# Minibinder design against CD209 antigen-like protein D

The target is CD209 antigen-like protein D from the abalone Haliotis rubra, possibly a single domain of it.

Target sequence: MLPVFTVKNLTWHDASDACQKMSADLVSFNTPEEYQFLQKHAPADTISWFWAGGYYHNTWQWVDGTTATNIQWYTGFPKHAPNDTDYRLAINNKTPERFTLYEALRTSEKPFICERPHLSA

Starting binder, 63 residues: MLKLEKRKYGVIVKKGDNEVYIPFSLIKYMKSEKLSIETYAIGFLGLSKKDAKKVFKFLKENQ

In silico complex, binder last:
Amino acid sequence: MLPVFTVKNLTWHDASDACQKMSADLVSFNTPEEYQFLQKHAPADTISWFWAGGYYHNTWQWVDGTTATNIQWYTGFPKHAPNDTDYRLAINNKTPERFTLYEALRTSEKPFICERPHLSA
Amino acid sequence: MLKLEKRKYGVIVKKGDNEVYIPFSLIKYMKSEKLSIETYAIGFLGLSKKDAKKVFKFLKENQ
Repeated sequence: MLPVFTVKNLTWHDASDACQKMSADLVSFNTPEEYQFLQKHAPADTISWFWAGGYYHNTWQWVDGTTATNIQWYTGFPKHAPNDTDYRLAINNKTPERFTLYEALRTSEKPFICERPHLSA
Repeated sequence: MLKLEKRKYGVIVKKGDNEVYIPFSLIKYMKSEKLSIETYAIGFLGLSKKDAKKVFKFLKENQ
């Protein structure tokens, strides 16, 4: 799985569309190894945060179809009552607590991380 | 139209509406895994073969 780190700020849905135009999706954190890999390579000198592919529908879910489990929340999050419409997961890229997740309004414009699509079953 | 800008830890690649950051550490990783940087640039970034070769050359020269 190879990432693309974007610099352009887009809403969550526009970011998702941009990833799909690259034959990719917004990033999903499925394993600790993927988390560590992305944290190691993410451009800490330029970009403070990224959209990730997390949304709420009954539970937090990733756009790759998996359930988001074991979320490492940025301190003070989650802040919002479960709501499946307005909030999406974003990645903090600033120290301290680099590569922890937080809730952000889907209309906010942020840079984002795309990852390669999974092979079809 | 292709624009390449060096940063401390990587390169920003601008073409049309796309603006992406390619970290040097990711290039090292791809080389160690025998993954093609050209295929990454074409397949993910949507660059022409000519532009992808320019990106690869720029990355090698500025690591």

The site comprises the target's N-terminal stretch from L2 to K8, the loop from P43 to I47, helical residues M22, F37, K40 and H41, and R116. The binder lays its third strand along target F5 to V7, with two helices alongside.

All structures and binding effects here come from computation, not experiment. Mutations are in the binder, and each variant is built on and compared with the reference, the best design so far.

## The third strand and adjoining helices

V20G/F44M alters V20, which rests on target V4, and F44, which covers target L2, V4 and R116. Predicted affinity drops sharply. G20 only grazes the target, M44 misses L2, and binder L45 also leaves V4, so thinner nonpolar packing is a likely cause.

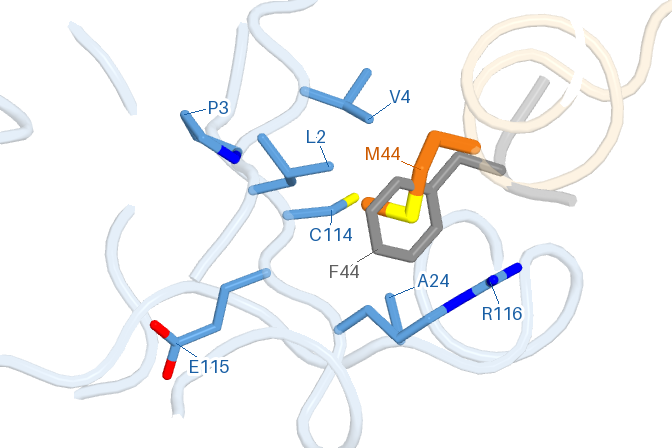
F44M near target L2, V4 and R116, with the old side chain gray, the new one orange and target residues blue. Dashes in these pictures mark polar contacts in a single prediction; the discussion ignores those that don't recur across predictions.

Y21P/Y40L replaces two tyrosines. Y21 pairs backbones with target F5, lies against P43 and T46 and hydrogen-bonds to D45; Y40 covers target L2 and V4 and bonds to the P3 backbone. The variant ranks far below the reference for predicted binding, with no reliable pose. Proline lacks the amide hydrogen used in strand pairing and leucine has no hydroxyl, so either could be responsible.

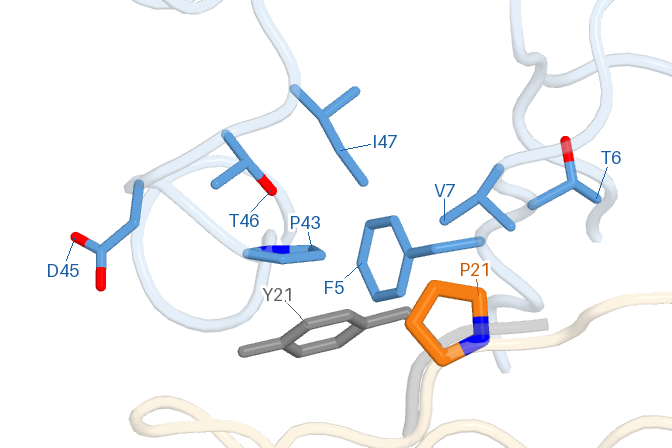
Y21P beside target F5, P43, D45 and T46.

I12L/L26V changes I12, which skims target V7, and L26, which sits on target P3. The change is predicted to hurt binding badly. The binder cannot be placed with confidence, leaving no contacts to explain why such mild substitutions cost so much.

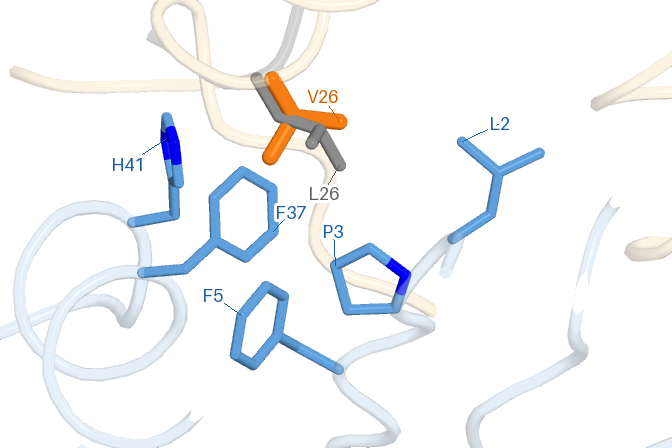
L26V near target P3, F5 and F37.

Y21F/S25Q removes the Y21 hydroxyl near target D45 and replaces S25, which hydrogen-bonds to target H41. Modelled affinity falls steeply. F21 keeps the strand pairing and P43 contact but loses D45 and T46, while Q25 merely brushes target K40 and H41. The two missing hydrogen bonds probably matter.

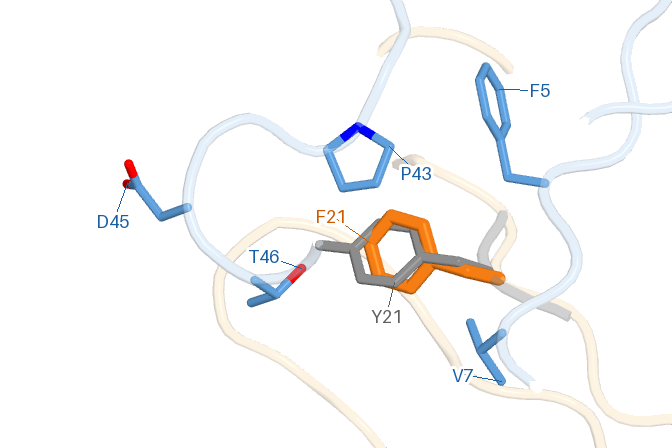
Y21F with target F5, P43, D45 and T46.

## Around target D45 and the N-terminal stretch

Y9Q/Q63S changes Y9, which leans on target D45, and Q63, which has no lasting contact. This variant ranks far higher for predicted binding and becomes the reference. Q9 hydrogen-bonds to the backbones of target A44 and D45, and its own backbone, like that of binder K8, bonds to D45. A flexible amide seems to suit this polar loop, although Q63S is not tested separately.

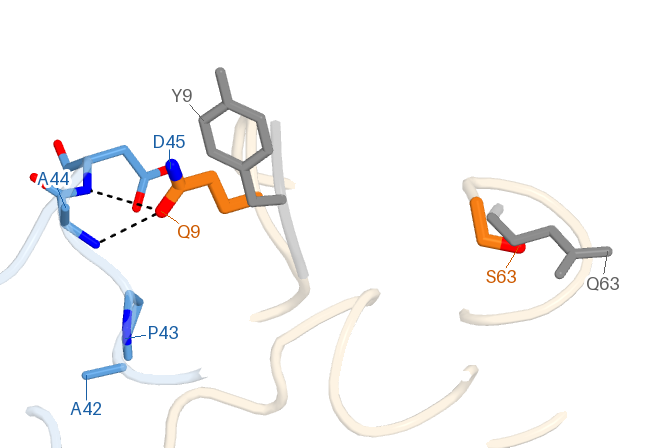
The Y9Q/Q63S variant near target A44 and D45.

K8Q/L26R replaces binder K8, now touching and backbone-bonded to target D45, and L26 on target P3. The pair is computed to hurt binding severely, and no dependable pose emerges. Removing a positive charge near D45 or adding one to a nonpolar patch could each be costly.

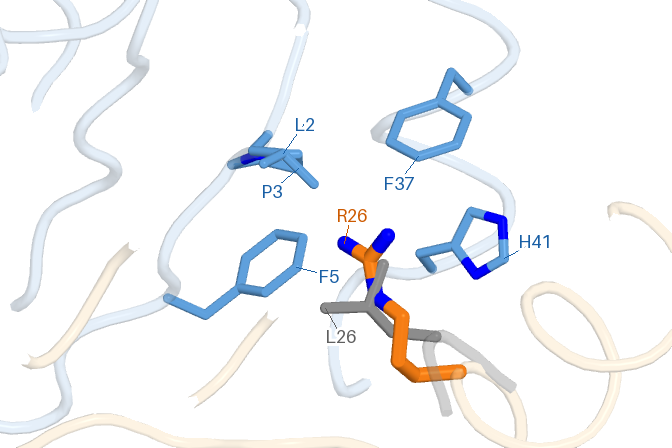
L26R near target P3, F5 and F37.

E19Q/M30F alters E19, which touches target V7 and pairs with its backbone, and M30, which contacts target L2. Predicted affinity goes down. Q19 keeps the pairing but not the packing, and F30 meets L2 while binder L35 loses it, perhaps crowded out by the ring.

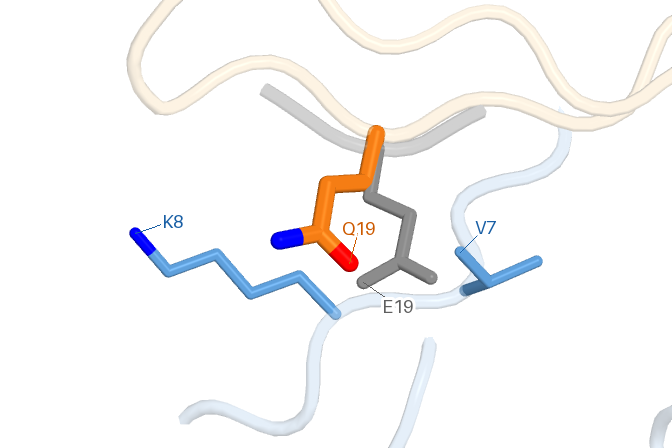
E19Q beside target V7 and K8.

## The helices and the strand's flanks

I27V/T39N changes two helix residues with no stable target contact. The variant outranks the reference for predicted binding and replaces it. Neither new residue engages the target, and binder F44 loses contact with target A24 and E115, so the contacts do not explain the gain.

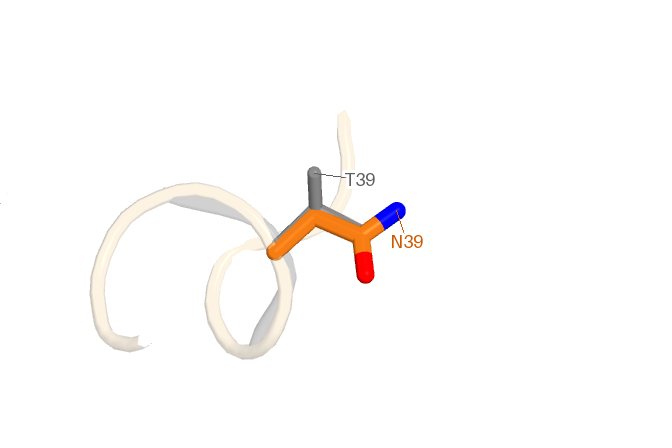
T39N, with no target residue close enough to draw.

Y21W/M30R replaces Y21, now touching target V7, P43 and D45 to I47, and M30 on target L2. The change is expected to hurt binding greatly, and the pose becomes uncertain. Tryptophan may not fit the tyrosine's niche, and arginine is a poor partner for leucine.

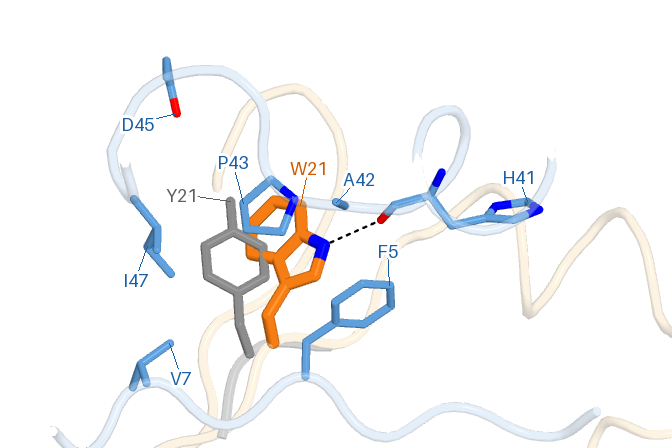
Y21W among target F5, V7, P43, D45 and I47.

V20S/L26V changes the residues resting on target V4 and P3, respectively. Computed affinity declines. S20 hardly reaches V4, and V26 meets target H41 instead of P3. Binder D17 gains a salt bridge to target K8, but apparently too little to offset the lost nonpolar contact. As with glycine, a small residue at position 20 leaves V4 less covered.

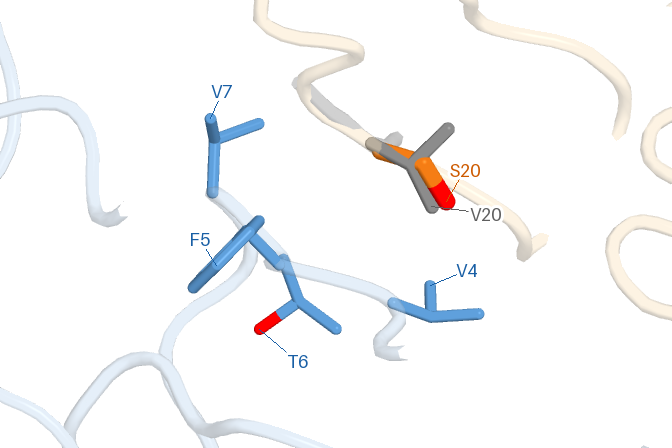
V20S alongside target V4 to V7.

Q9N/K15G shortens Q9, which bonds to target A44 and D45, and replaces K15, which makes no persistent contact. The variant ranks below the reference for predicted binding. N9 only grazes D45, and binder K8 loses its bond there too. Asparagine is probably too short, though glycine may also loosen the second strand.

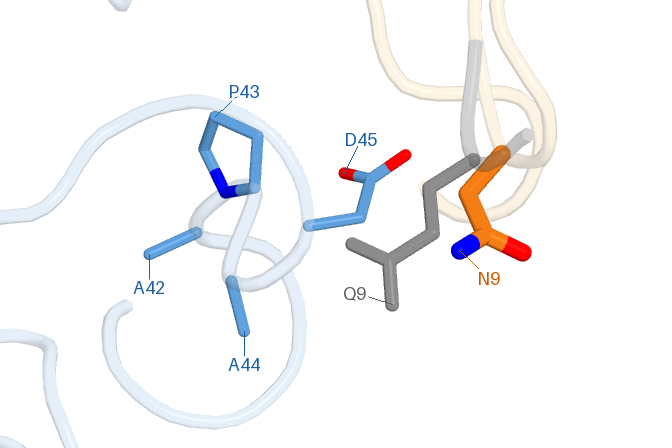
Q9N near target A44 and D45.

P23W/L26I alters P23, which lies on target F5, and L26 on target P3. The change is predicted to hurt binding heavily. W23 spreads across target F5, H41 to P43 and F50, and I26 touches F5, F37 and H41, but binder K8 and Q9 lose hydrogen bonds to A44 and D45. The added bulk seems to displace the binder from that loop.

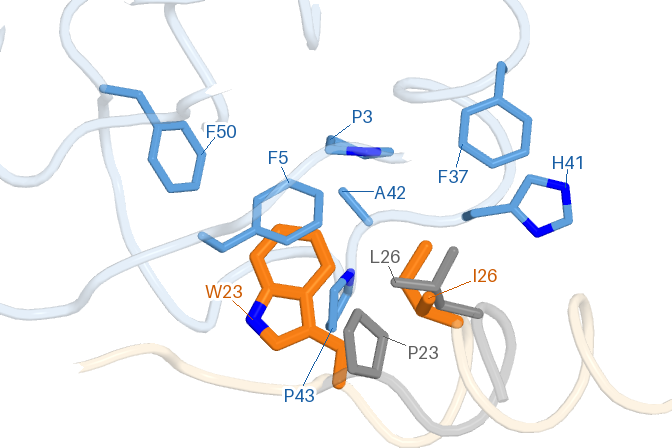
P23W/L26I among target F5, F37, H41, P43 and F50.

## The face over target L2, V4 and R116

F44N/L45V replaces F44, on target L2, V4 and R116, and L45, on target V4. Predicted affinity rises, and this variant becomes the reference. N44 hydrogen-bonds to the L2 backbone, V45 just skims V4 and M22, and binder D17 forms a salt bridge with target K8. These polar contacts may outweigh the lost packing.

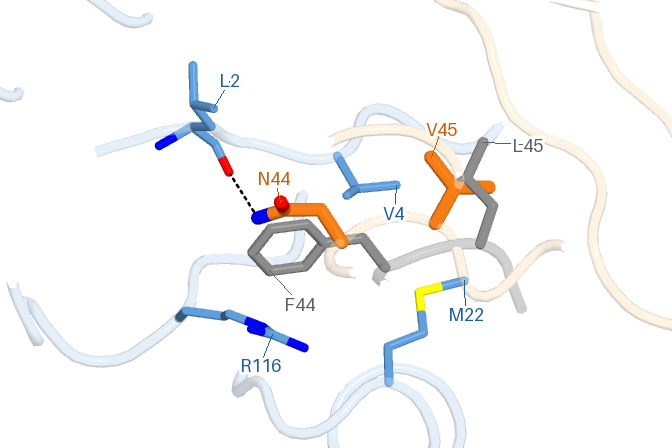
F44N/L45V near target L2, V4, M22 and R116.

L35M/Y40V changes L35, on target L2, and Y40, which covers target L2 and V4 and bonds to P3. The variant ranks well below the reference for predicted binding, a large loss. M35 leaves the target, V40 keeps only L2, and the salt bridge to target K8 and binder G43's bond to R116 disappear. As with leucine at position 40, valine probably cannot replace the ring and hydroxyl.

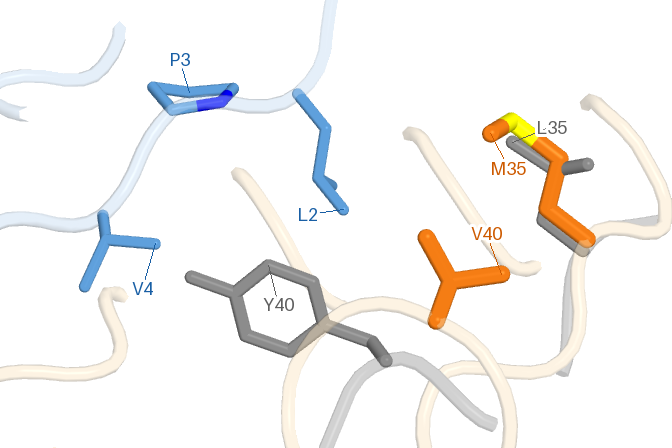
Y40V/L35M beside target L2, P3 and V4.

N18L/G43D alters N18, which grazes target M22, and G43, whose backbone bonds to target R116. The change is roughly neutral for predicted binding, and the reference stays. Both contacts persist, plausibly because one is marginal and the other needs no particular side chain.

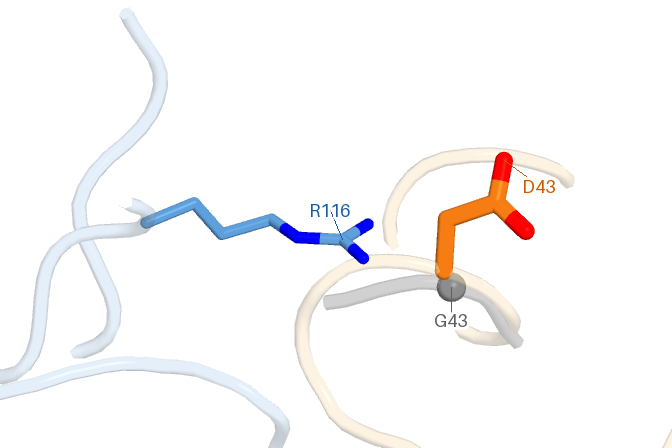
G43D beside target R116.

L26M/V45Y replaces L26, now against target F37, and V45, which skims target V4 and M22. Modelled affinity drops a long way. M26 moves to target P3, Y45 finds no stable contact, and both the D17 salt bridge and the N44 hydrogen bond vanish, suggesting a shift across the interface.

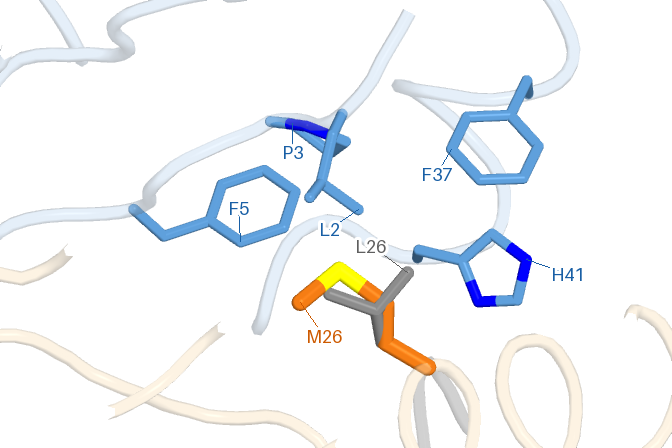
L26M near target P3 and F37.

V27I/N44F restores two starting residues, replacing V27, which has no steady contact, and N44, bonded to the target L2 backbone. The variant ranks lower for predicted binding. I27 stays off the interface, while F44 touches target L2 to V4, M22, A24, E115 and R116. The hydrogen bond may be worth more than this broad packing, but position 27 could also contribute.

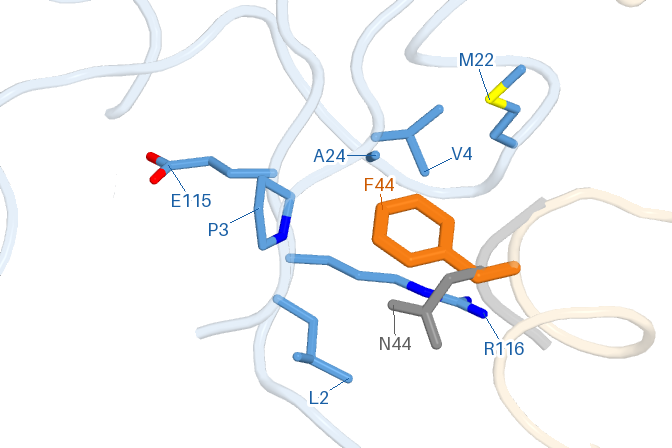
N44F among target L2, V4, M22, E115 and R116.

## The resulting interface

The best design carries Y9Q/I27V/T39N/F44N/L45V/Q63S. Its predicted binding is far better than the start's, and its interface is modelled with confidence.

Final sequence: MLKLEKRKQGVIVKKGDNEVYIPFSLVKYMKSEKLSIENYAIGNVGLSKKDAKKVFKFLKENS

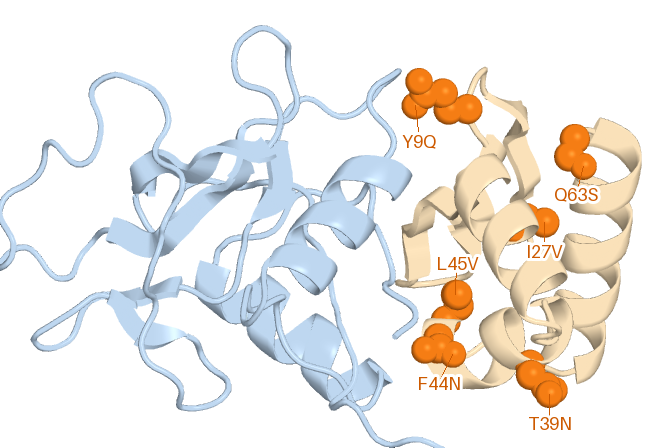
The final complex, with the target pale blue, the binder pale orange and side chains that differ from the start as orange spheres.

## What the target wants

Mutations come in pairs, so preferences at single positions are inferences. The predictions favor a strand paired with target F5 and V7 through binder positions 21 and 19, with valine at 20 covering target V4 and a compact proline at 23. Toward the target's polar loop, they favor tyrosine at 21 and glutamine at 9, supported by binder K8, to hydrogen-bond with D45 and A44. Binder S25 bonds to target H41, and D17 supplies an acid for target K8.

Around target L2, V4 and F37, they favor nonpolar cover from binder L26, Y29, M30, L35 and Y40, with asparagine at 44 reaching the L2 backbone and a small valine at 45. Positions 18 and 43 appear tolerant.

The predictions argue against replacing Y21, L26 or Y40, shortening positions 9 or 20, placing arginine on the nonpolar face, and adding bulky rings at 23 or 45. Extra packing appears a poor trade when it costs hydrogen bonds.